# Minibinder replacements against an archaeal VapC9 PIN-like domain-containing protein

Target sequence: MQKVLVDTCGWVAIVEAGLHLDQELSNLVGTFELVLLKSVEEELQEIQAQRAGTLLLDLLEKKSIQGEPPADAGNHTDDHLLALAKENSWPVITVDTGLKQRLVETGCQVIEVAQRRRLRMLK

Starting binder sequence: SRVARRLARKRRKGERFSADEIFELLSLLWEMDEQGADEAEFEEVRELYQEAADGNAFFIALRAQ

A model of the two together, with the target as the first chain:
Amino acid sequence: MQKVLVDTCGWVAIVEAGLHLDQELSNLVGTFELVLLKSVEEELQEIQAQRAGTLLLDLLEKKSIQGEPPADAGNHTDDHLLALAKENSWPVITVDTGLKQRLVETGCQVIEVAQRRRLRMLK
Amino acid sequence: SRVARRLARKRRKGERFSADEIFELLSLLWEMDEQGADEAEFEEVRELYQEAADGNAFFIALRAQ
Repeated sequence: MQKVLVDTCGWVAIVEAGLHLDQELSNLVGTFELVLLKSVEEELQEIQAQRAGTLLLDLLEKKSIQGEPPADAGNHTDDHLLALAKENSWPVITVDTGLKQRLVETGCQVIEVAQRRRLRMLK
Repeated sequence: SRVARRLARKRRKGERFSADEIFELLSLLWEMDEQGADEAEFEEVRELYQEAADGNAFFIALRAQ
């Protein structure tokens, strides 16, 4: 069972694409489990603040387990994702160029959304 | 499914989908994905989802994220 971290922008890109999420992820990493951090949850809540429902977040919650950032990781989502990815060797779904660069420089695996319909392992 | 039938009827009447209805389409799409639906059926629903999302203010703003 491969744990996979999801970044806020990564989830937004997946939702926007409406891609074959389970098929695409299983093709890349096999049997998997998405990990939802509290900081990502909070960011998704802010994105949908003008709506009564939490459908964007609800969909992710149904497909993921909750994860905790490591102690002393600070307050920034990018730092939480990087720390957990580094400690556990978990790939991260993101489309943020800055975070992708930090993950690659640290030796972490990145999964990105390509062509609004595919997931790809970066490097 | 009931969701697919309701939304298809709404589309035939030329009515726009709310953001919540578009998320219902996405939910349906991913249930089909989980259950191994035929590729052609999946793509048909995905195209409907994309068309609806392209015309919806919330989803347009979401794309700009």

All structures and outcomes here reflect a structure prediction model's view of the interface, not laboratory measurement.

## Candidate 1

Compared with the parent sequence, the binder carrying Asp33→Glu, Glu43→Phe, Phe58→Lys and Leu62→Ile shows a large loss of predicted affinity. No reliable complex emerges. In the parent, Asp33 hydrogen-bonds to target His20 and the Leu21–Gln23 backbone, a fit that longer glutamate may disturb. Phe43 also cannot keep the salt bridge to target Arg117.

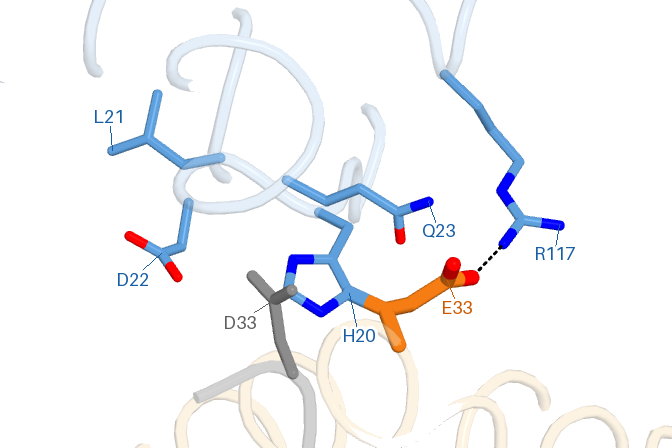
Asp33→Glu near target His20–Gln23, with the old side chain gray, the new one orange and target residues blue. In every panel, a dashed line is a polar contact in that particular model; a bond that most other predictions lack is treated as absent in the text.

## Candidate 2

Binding-wise, the Phe42→Leu, Leu62→Ala, Gln65→Met variant is predicted to be impaired. Leu42 still packs against target His20, but Ala62 only grazes target Val12, and Met65 lets go of target Ile47. Binder Asp33 also loses its hydrogen bond to His20. New packing by binder Phe58 and Phe59 apparently does not compensate.

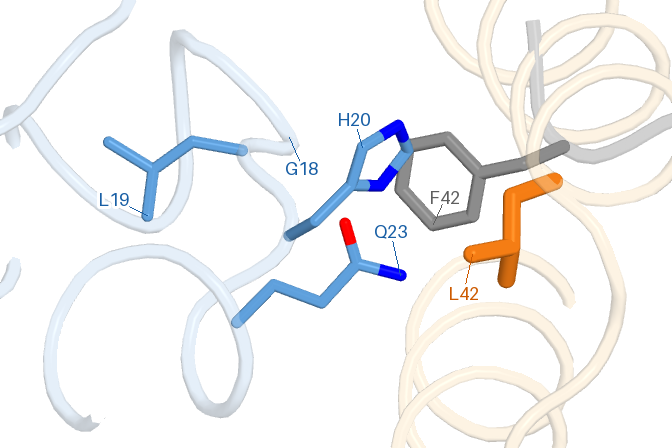
Phe42→Leu beside target Gly18, Leu19, His20 and Gln23.

## Candidate 3

Variant Phe23→Leu, Ala57→Pro behaves as an improved binder in the prediction. Like phenylalanine, Leu23 rests on target Leu55, Leu56 and Leu59, and its smaller side chain may fit this greasy patch more easily. Pro57 makes no lasting contact, while binder Glu39 gains a hydrogen bond to target Gln23. Either replacement could be responsible, and both are carried forward.

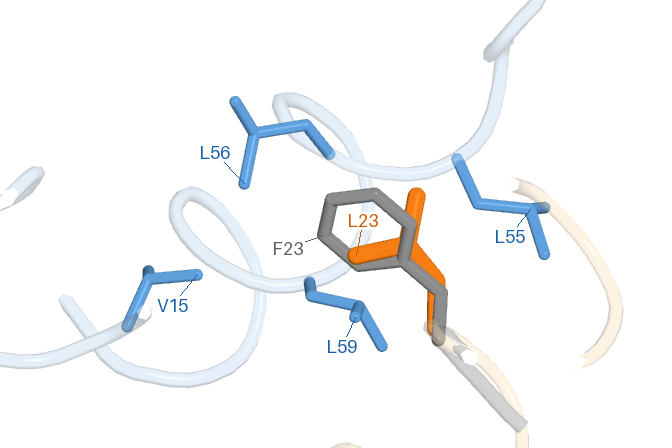
Phe23→Leu beside target Val15, Leu55, Leu56 and Leu59.

## Candidate 4

Relative to the parent sequence, the binder carrying Glu39→Arg, Glu43→Asp, Arg46→Met and Tyr49→Arg shows a steep fall in computed affinity. Arg39 still hydrogen-bonds to target His20, and Arg49 to the target Val15 backbone. However, shorter Asp43 loses the salt bridge to target Arg117, and Met46 cannot donate arginine's hydrogen bonds to the backbone of target Ala17 and Gly18. These polar losses plausibly contribute.

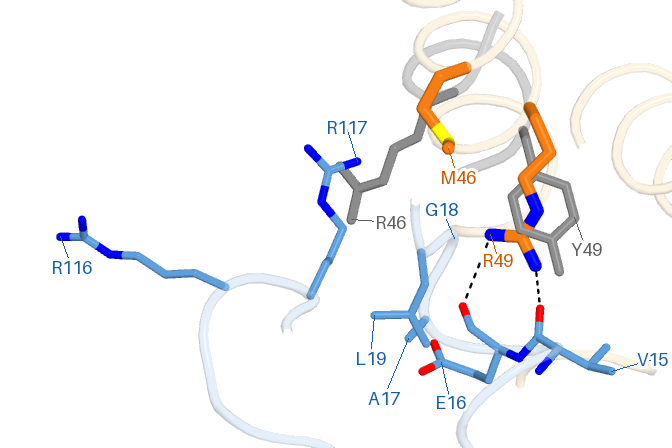
Arg46→Met and Tyr49→Arg near target Val15–Leu19, Arg116 and Arg117.

## Candidate 5

In modelled binding, the Asp20→Tyr, Leu29→Tyr, Gln50→Leu variant is severely impaired. It has no dependable placement. In the parent, Asp20 lies against target Leu55, Leu29 brushes target Gly18, and Gln50 hydrogen-bonds to the target Ala17 backbone. The bulky tyrosines may crowd the interface, though the individual effects cannot be separated.

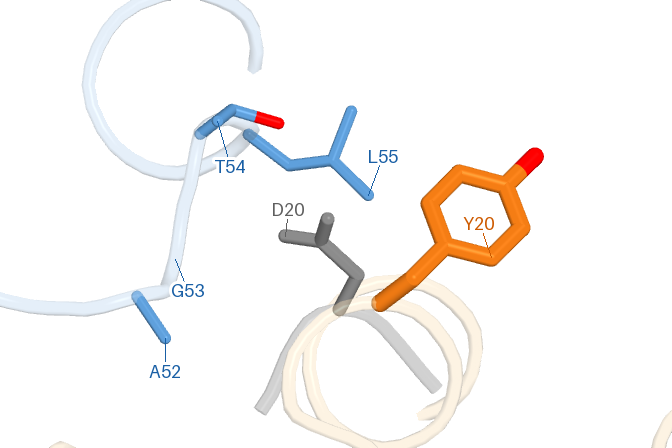
Asp20→Tyr, overlaid on the parent's pose, near target Ala52–Leu55.

## Candidate 6

Variant Leu26→Ala, Gln50→Met is predicted to be a badly compromised binder. The model cannot place it with confidence. Alanine is probably too short to reproduce the packing of Leu26 on target Val15, and methionine lacks the amide that links Gln50 to the target Ala17 backbone.

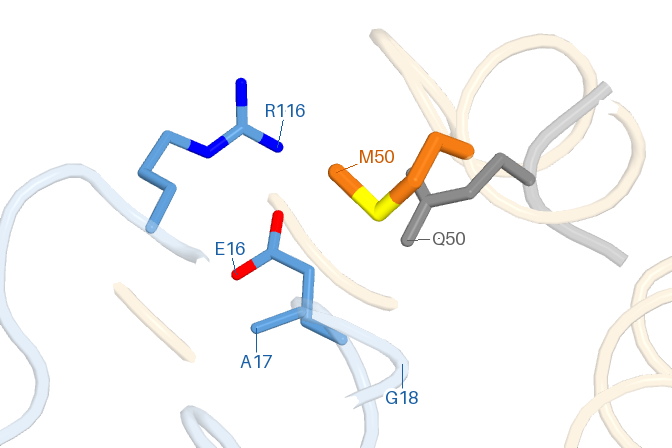
Gln50→Met near target Glu16, Ala17, Gly18 and Arg116.

## Candidate 7

Against the parent sequence, the binder carrying Leu23→Trp, Asp33→Gln and Gln65→Met shows a large predicted loss of affinity. Trp23 leaves the target's leucine patch for Gly53 and Thr54, suggesting that the ring is too large. Gln33 keeps its hydrogen bond to the target Leu21 backbone but loses those to His20, Asp22 and Gln23. Met65 stays on target Ile47, while binder Trp30 slips off target Leu60 and Lys63.

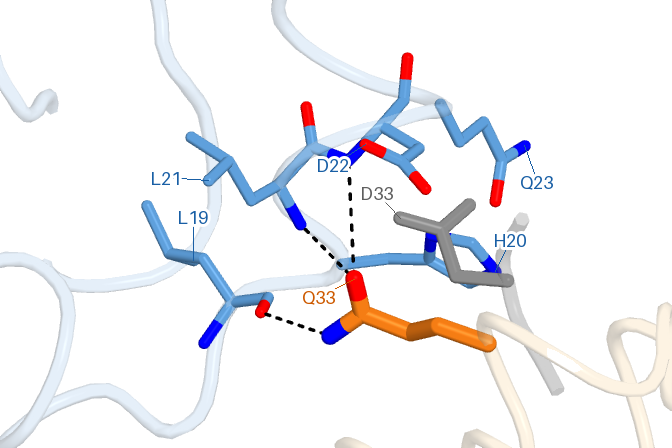
Asp33→Gln beside target Leu19–Gln23.

## Candidate 8

Binding is computed to improve in the Ser18→Thr, Ser27→Ala, Gln50→Leu, Asp54→Glu variant. Ala27 packs on target Leu59 as serine did, and a nonpolar methyl may suit that neighbor better. Leu50 gives up the target Ala17 hydrogen bond for only glancing contact, so that bond appears dispensable. Thr18 and Glu54 do not steadily engage the target. The contacts leave the gain largely unexplained, and all four replacements join the parent sequence.

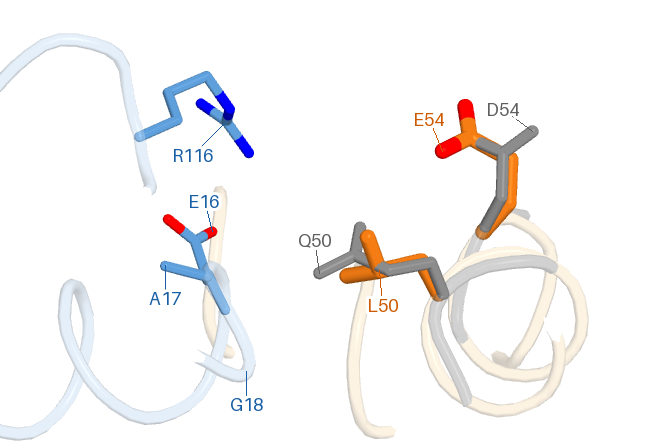
Gln50→Leu and Asp54→Glu, with target Glu16, Ala17, Gly18 and Arg116.

## Candidate 9

Variant Asp20→Met, Trp30→Gln, Phe59→Leu behaves as a much weaker binder in the model. No convincing pose results. The parent's Trp30 spans target Leu21, Leu59, Leu60 and Lys63, a largely nonpolar surface that smaller, polar glutamine would cover poorly. That seems likelier to matter than the faint contact of binder Phe59 with target Val15, although Met20 may also contribute.

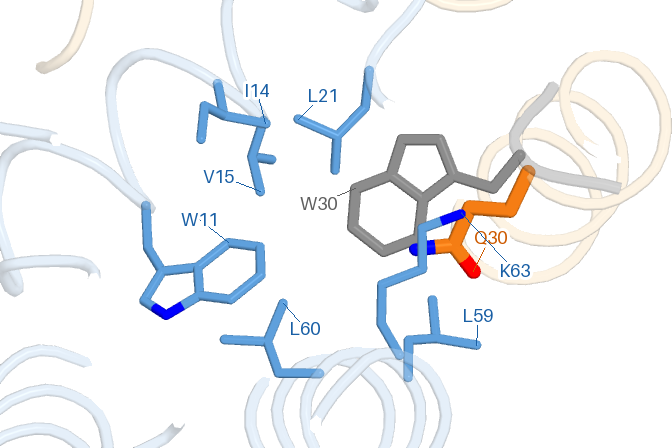
Trp30→Gln, overlaid on the parent's pose, near target Trp11, Leu21, Leu59, Leu60 and Lys63.

## Candidate 10

In comparison to the parent sequence, the binder carrying Asp33→Leu, Arg46→Phe and Leu62→Ile shows sharply lower predicted affinity. Its placement is unresolved. The side chains of Leu33 and Phe46 cannot supply the parent's hydrogen bonds along target Ala17–Gln23, potentially leaving backbone groups without partners. Isoleucine's branching may also alter how position 62 meets target Val12 and Ile47.

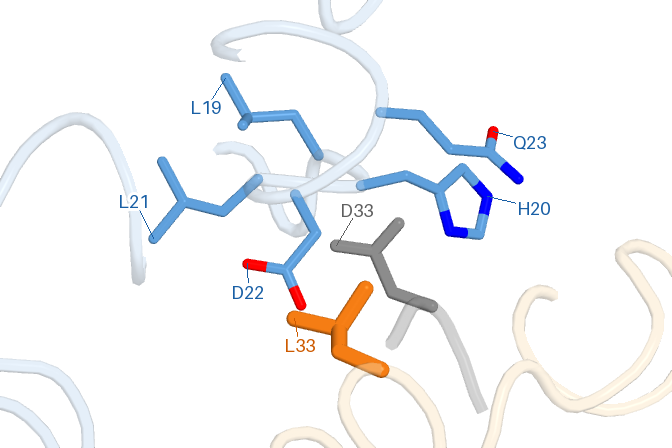
Asp33→Leu beside target Leu19–Gln23.

## Candidate 11

Binding-wise, the Asp20→Asn, Leu23→Pro, Leu26→Phe, Phe58→Leu variant is expected to be heavily impaired. No trustworthy complex is obtained. Proline may distort the binder's second helix just where Leu23 meets the target's leucine patch. The other replacements alter residues resting on target Leu55, Val15, Gly53 and Leu56, so the cause remains uncertain.

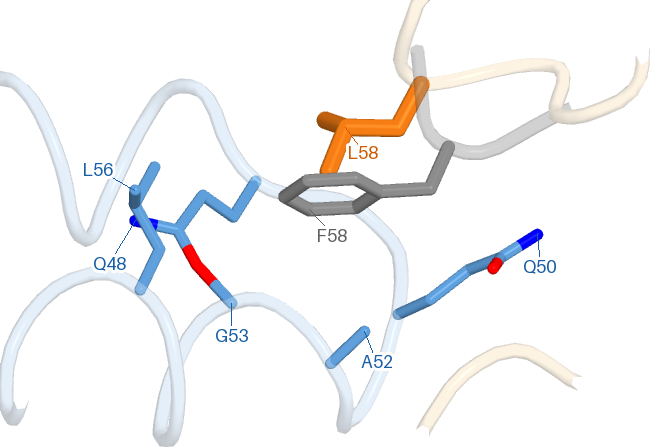
Phe58→Leu, overlaid on the parent's pose, near target Gln48, Gly53 and Leu56.

## Candidate 12

Variant Phe17→Leu, Gln35→Arg, Gly55→Lys is modelled as an improved binder. None of these positions holds a steady target contact before or after, so direct contacts do not explain the gain. An effect on the binder's loops or overall charge is possible. All three replacements are carried forward.

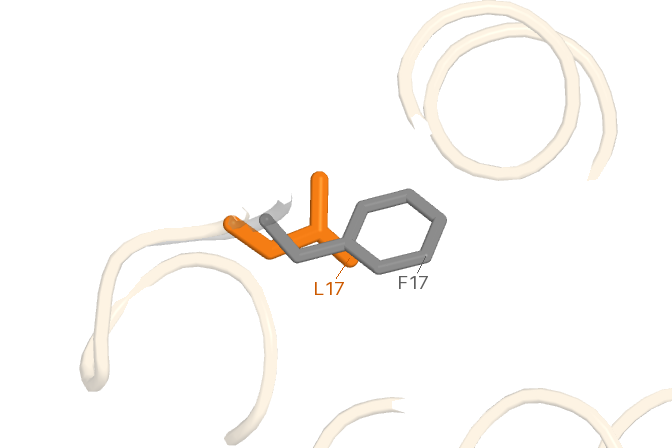
Phe17→Leu, with no target residue close enough to be drawn.

## Candidate 13

Compared with the parent sequence, the binder carrying Asp20→Gln, Trp30→Gln and Phe58→Arg shows a major drop in computed affinity. It finds no reliable pose. In this parent, Asp20 hydrogen-bonds to target Thr54 and the Thr54–Leu55 backbone, Trp30 also reaches target Trp11, and Phe58 packs on target Gln48, Arg51, Gly53 and Leu56. Exchanging both aromatic residues for polar ones probably removes substantial packing.

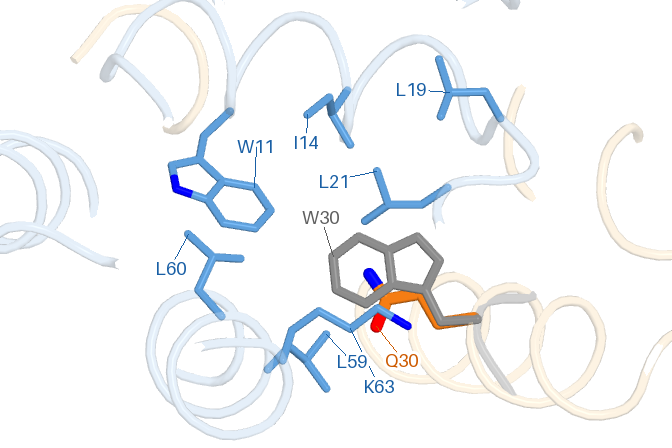
Trp30→Gln, overlaid on the parent's pose, near target Trp11, Leu21, Leu59, Leu60 and Lys63.

## Candidate 14

Predicted binding is greatly impaired in the Leu29→Val, Tyr49→Gln, Leu62→Glu variant. The model settles on no clear arrangement. Glutamine may not match Tyr49, which both packs on target Gly18 and hydrogen-bonds to the Val15 backbone. Glu62 would bring a charge against hydrophobic target Val12 and Ile47. Leu29 has little target contact to lose.

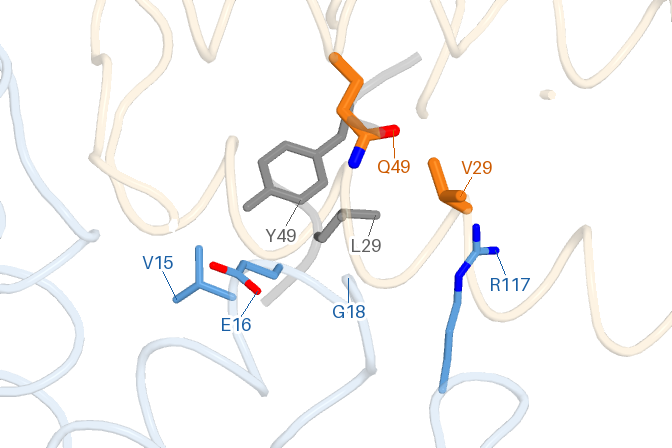
Tyr49→Gln and Leu29→Val near target Val15, Glu16, Gly18 and Arg117.

## Candidate 15

Variant Trp30→Thr, Ala61→Glu, Gln65→Trp behaves as a severely compromised binder in the prediction. Its pose is again uncertain. Threonine is probably too small for the surface that Trp30 covers. Larger residues at positions 61 and 65 may also disturb the parent's packing on target Arg51 and Ile47, respectively.

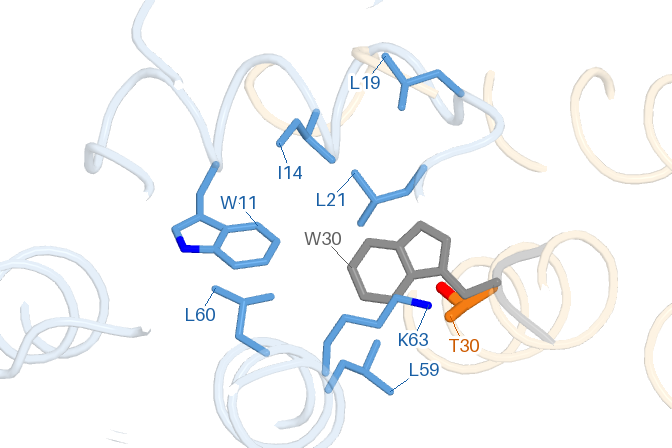
Trp30→Thr, overlaid on the parent's pose, near target Trp11, Leu21, Leu59, Leu60 and Lys63.

## Candidate 16

Relative to the parent sequence, the binder carrying Thr18→Ser, Glu39→Asp, Leu50→Met and Ala53→Lys shows essentially no change in predicted affinity. Lys53 gains a salt bridge and a backbone hydrogen bond with target Glu16, while shorter Asp39 loses the hydrogen bond to target His20. These effects may cancel, and the parent is retained. Ser18 makes no steady contact. Met50 stays peripheral and is tolerated here, which hints that Leu26→Ala was the costlier replacement in candidate 6.

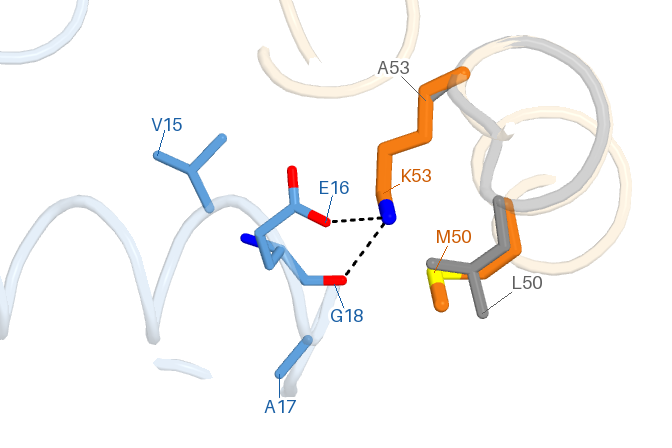
Leu50→Met and Ala53→Lys beside target Val15–Gly18.

## What the predictions favor

The best design is candidate 12, which includes the replacements from candidates 3 and 8. It has a confidently modelled interface and is predicted to bind far better than the starting binder.

Final binder sequence: SRVARRLARKRRKGERLTADEILELLALLWEMDERGADEAEFEEVRELYLEAAEKNPFFIALRAQ

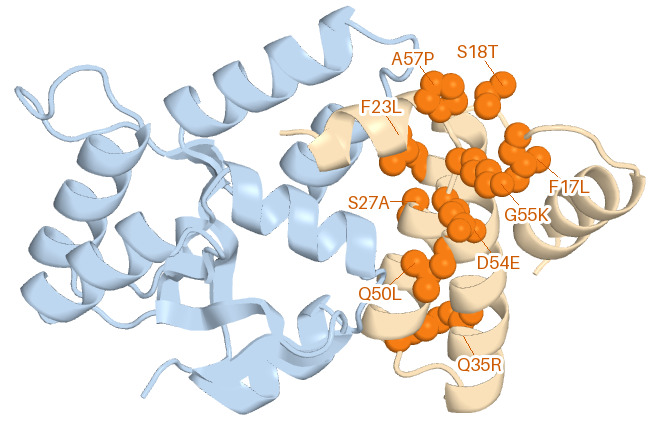
The final complex, with the target pale blue, the binder pale orange and side chains that differ from the start as orange spheres.

Because every candidate combines replacements, preferences at single positions are inferences. The predictions favor a nonpolar face on the binder's second helix: Trp30 across target Trp11, Leu21, Leu59, Leu60 and Lys63, Leu23 on the target's leucine patch, Leu26 on target Val15, and small Ala27 against target Leu59. On the fourth helix, they favor aromatic Phe58 near target Gln48 and Leu56, and aliphatic Leu62 on target Val12 and Ile47.

Around this packing, the favored polar residues meet exposed target backbone: short, acidic Asp20 at Thr54–Leu55 and Asp33 at His20–Asp22, with the donors Arg46 and Tyr49 along Val15–Gly18. Binder Glu39 reaches target His20, and binder Glu34, Glu43 and Arg63 form salt bridges with target Lys63, Arg117 and Glu16, respectively.

The predictions argue against shrinking Trp30, placing tryptophan or proline at position 23, charging positions 58 or 62, and disrupting the hydrogen bonds of Asp20, Asp33 or Arg46. Position 50 is more permissive, and every predicted gain comes from leaving these anchors intact while making modest changes nearby or outside the contact surface.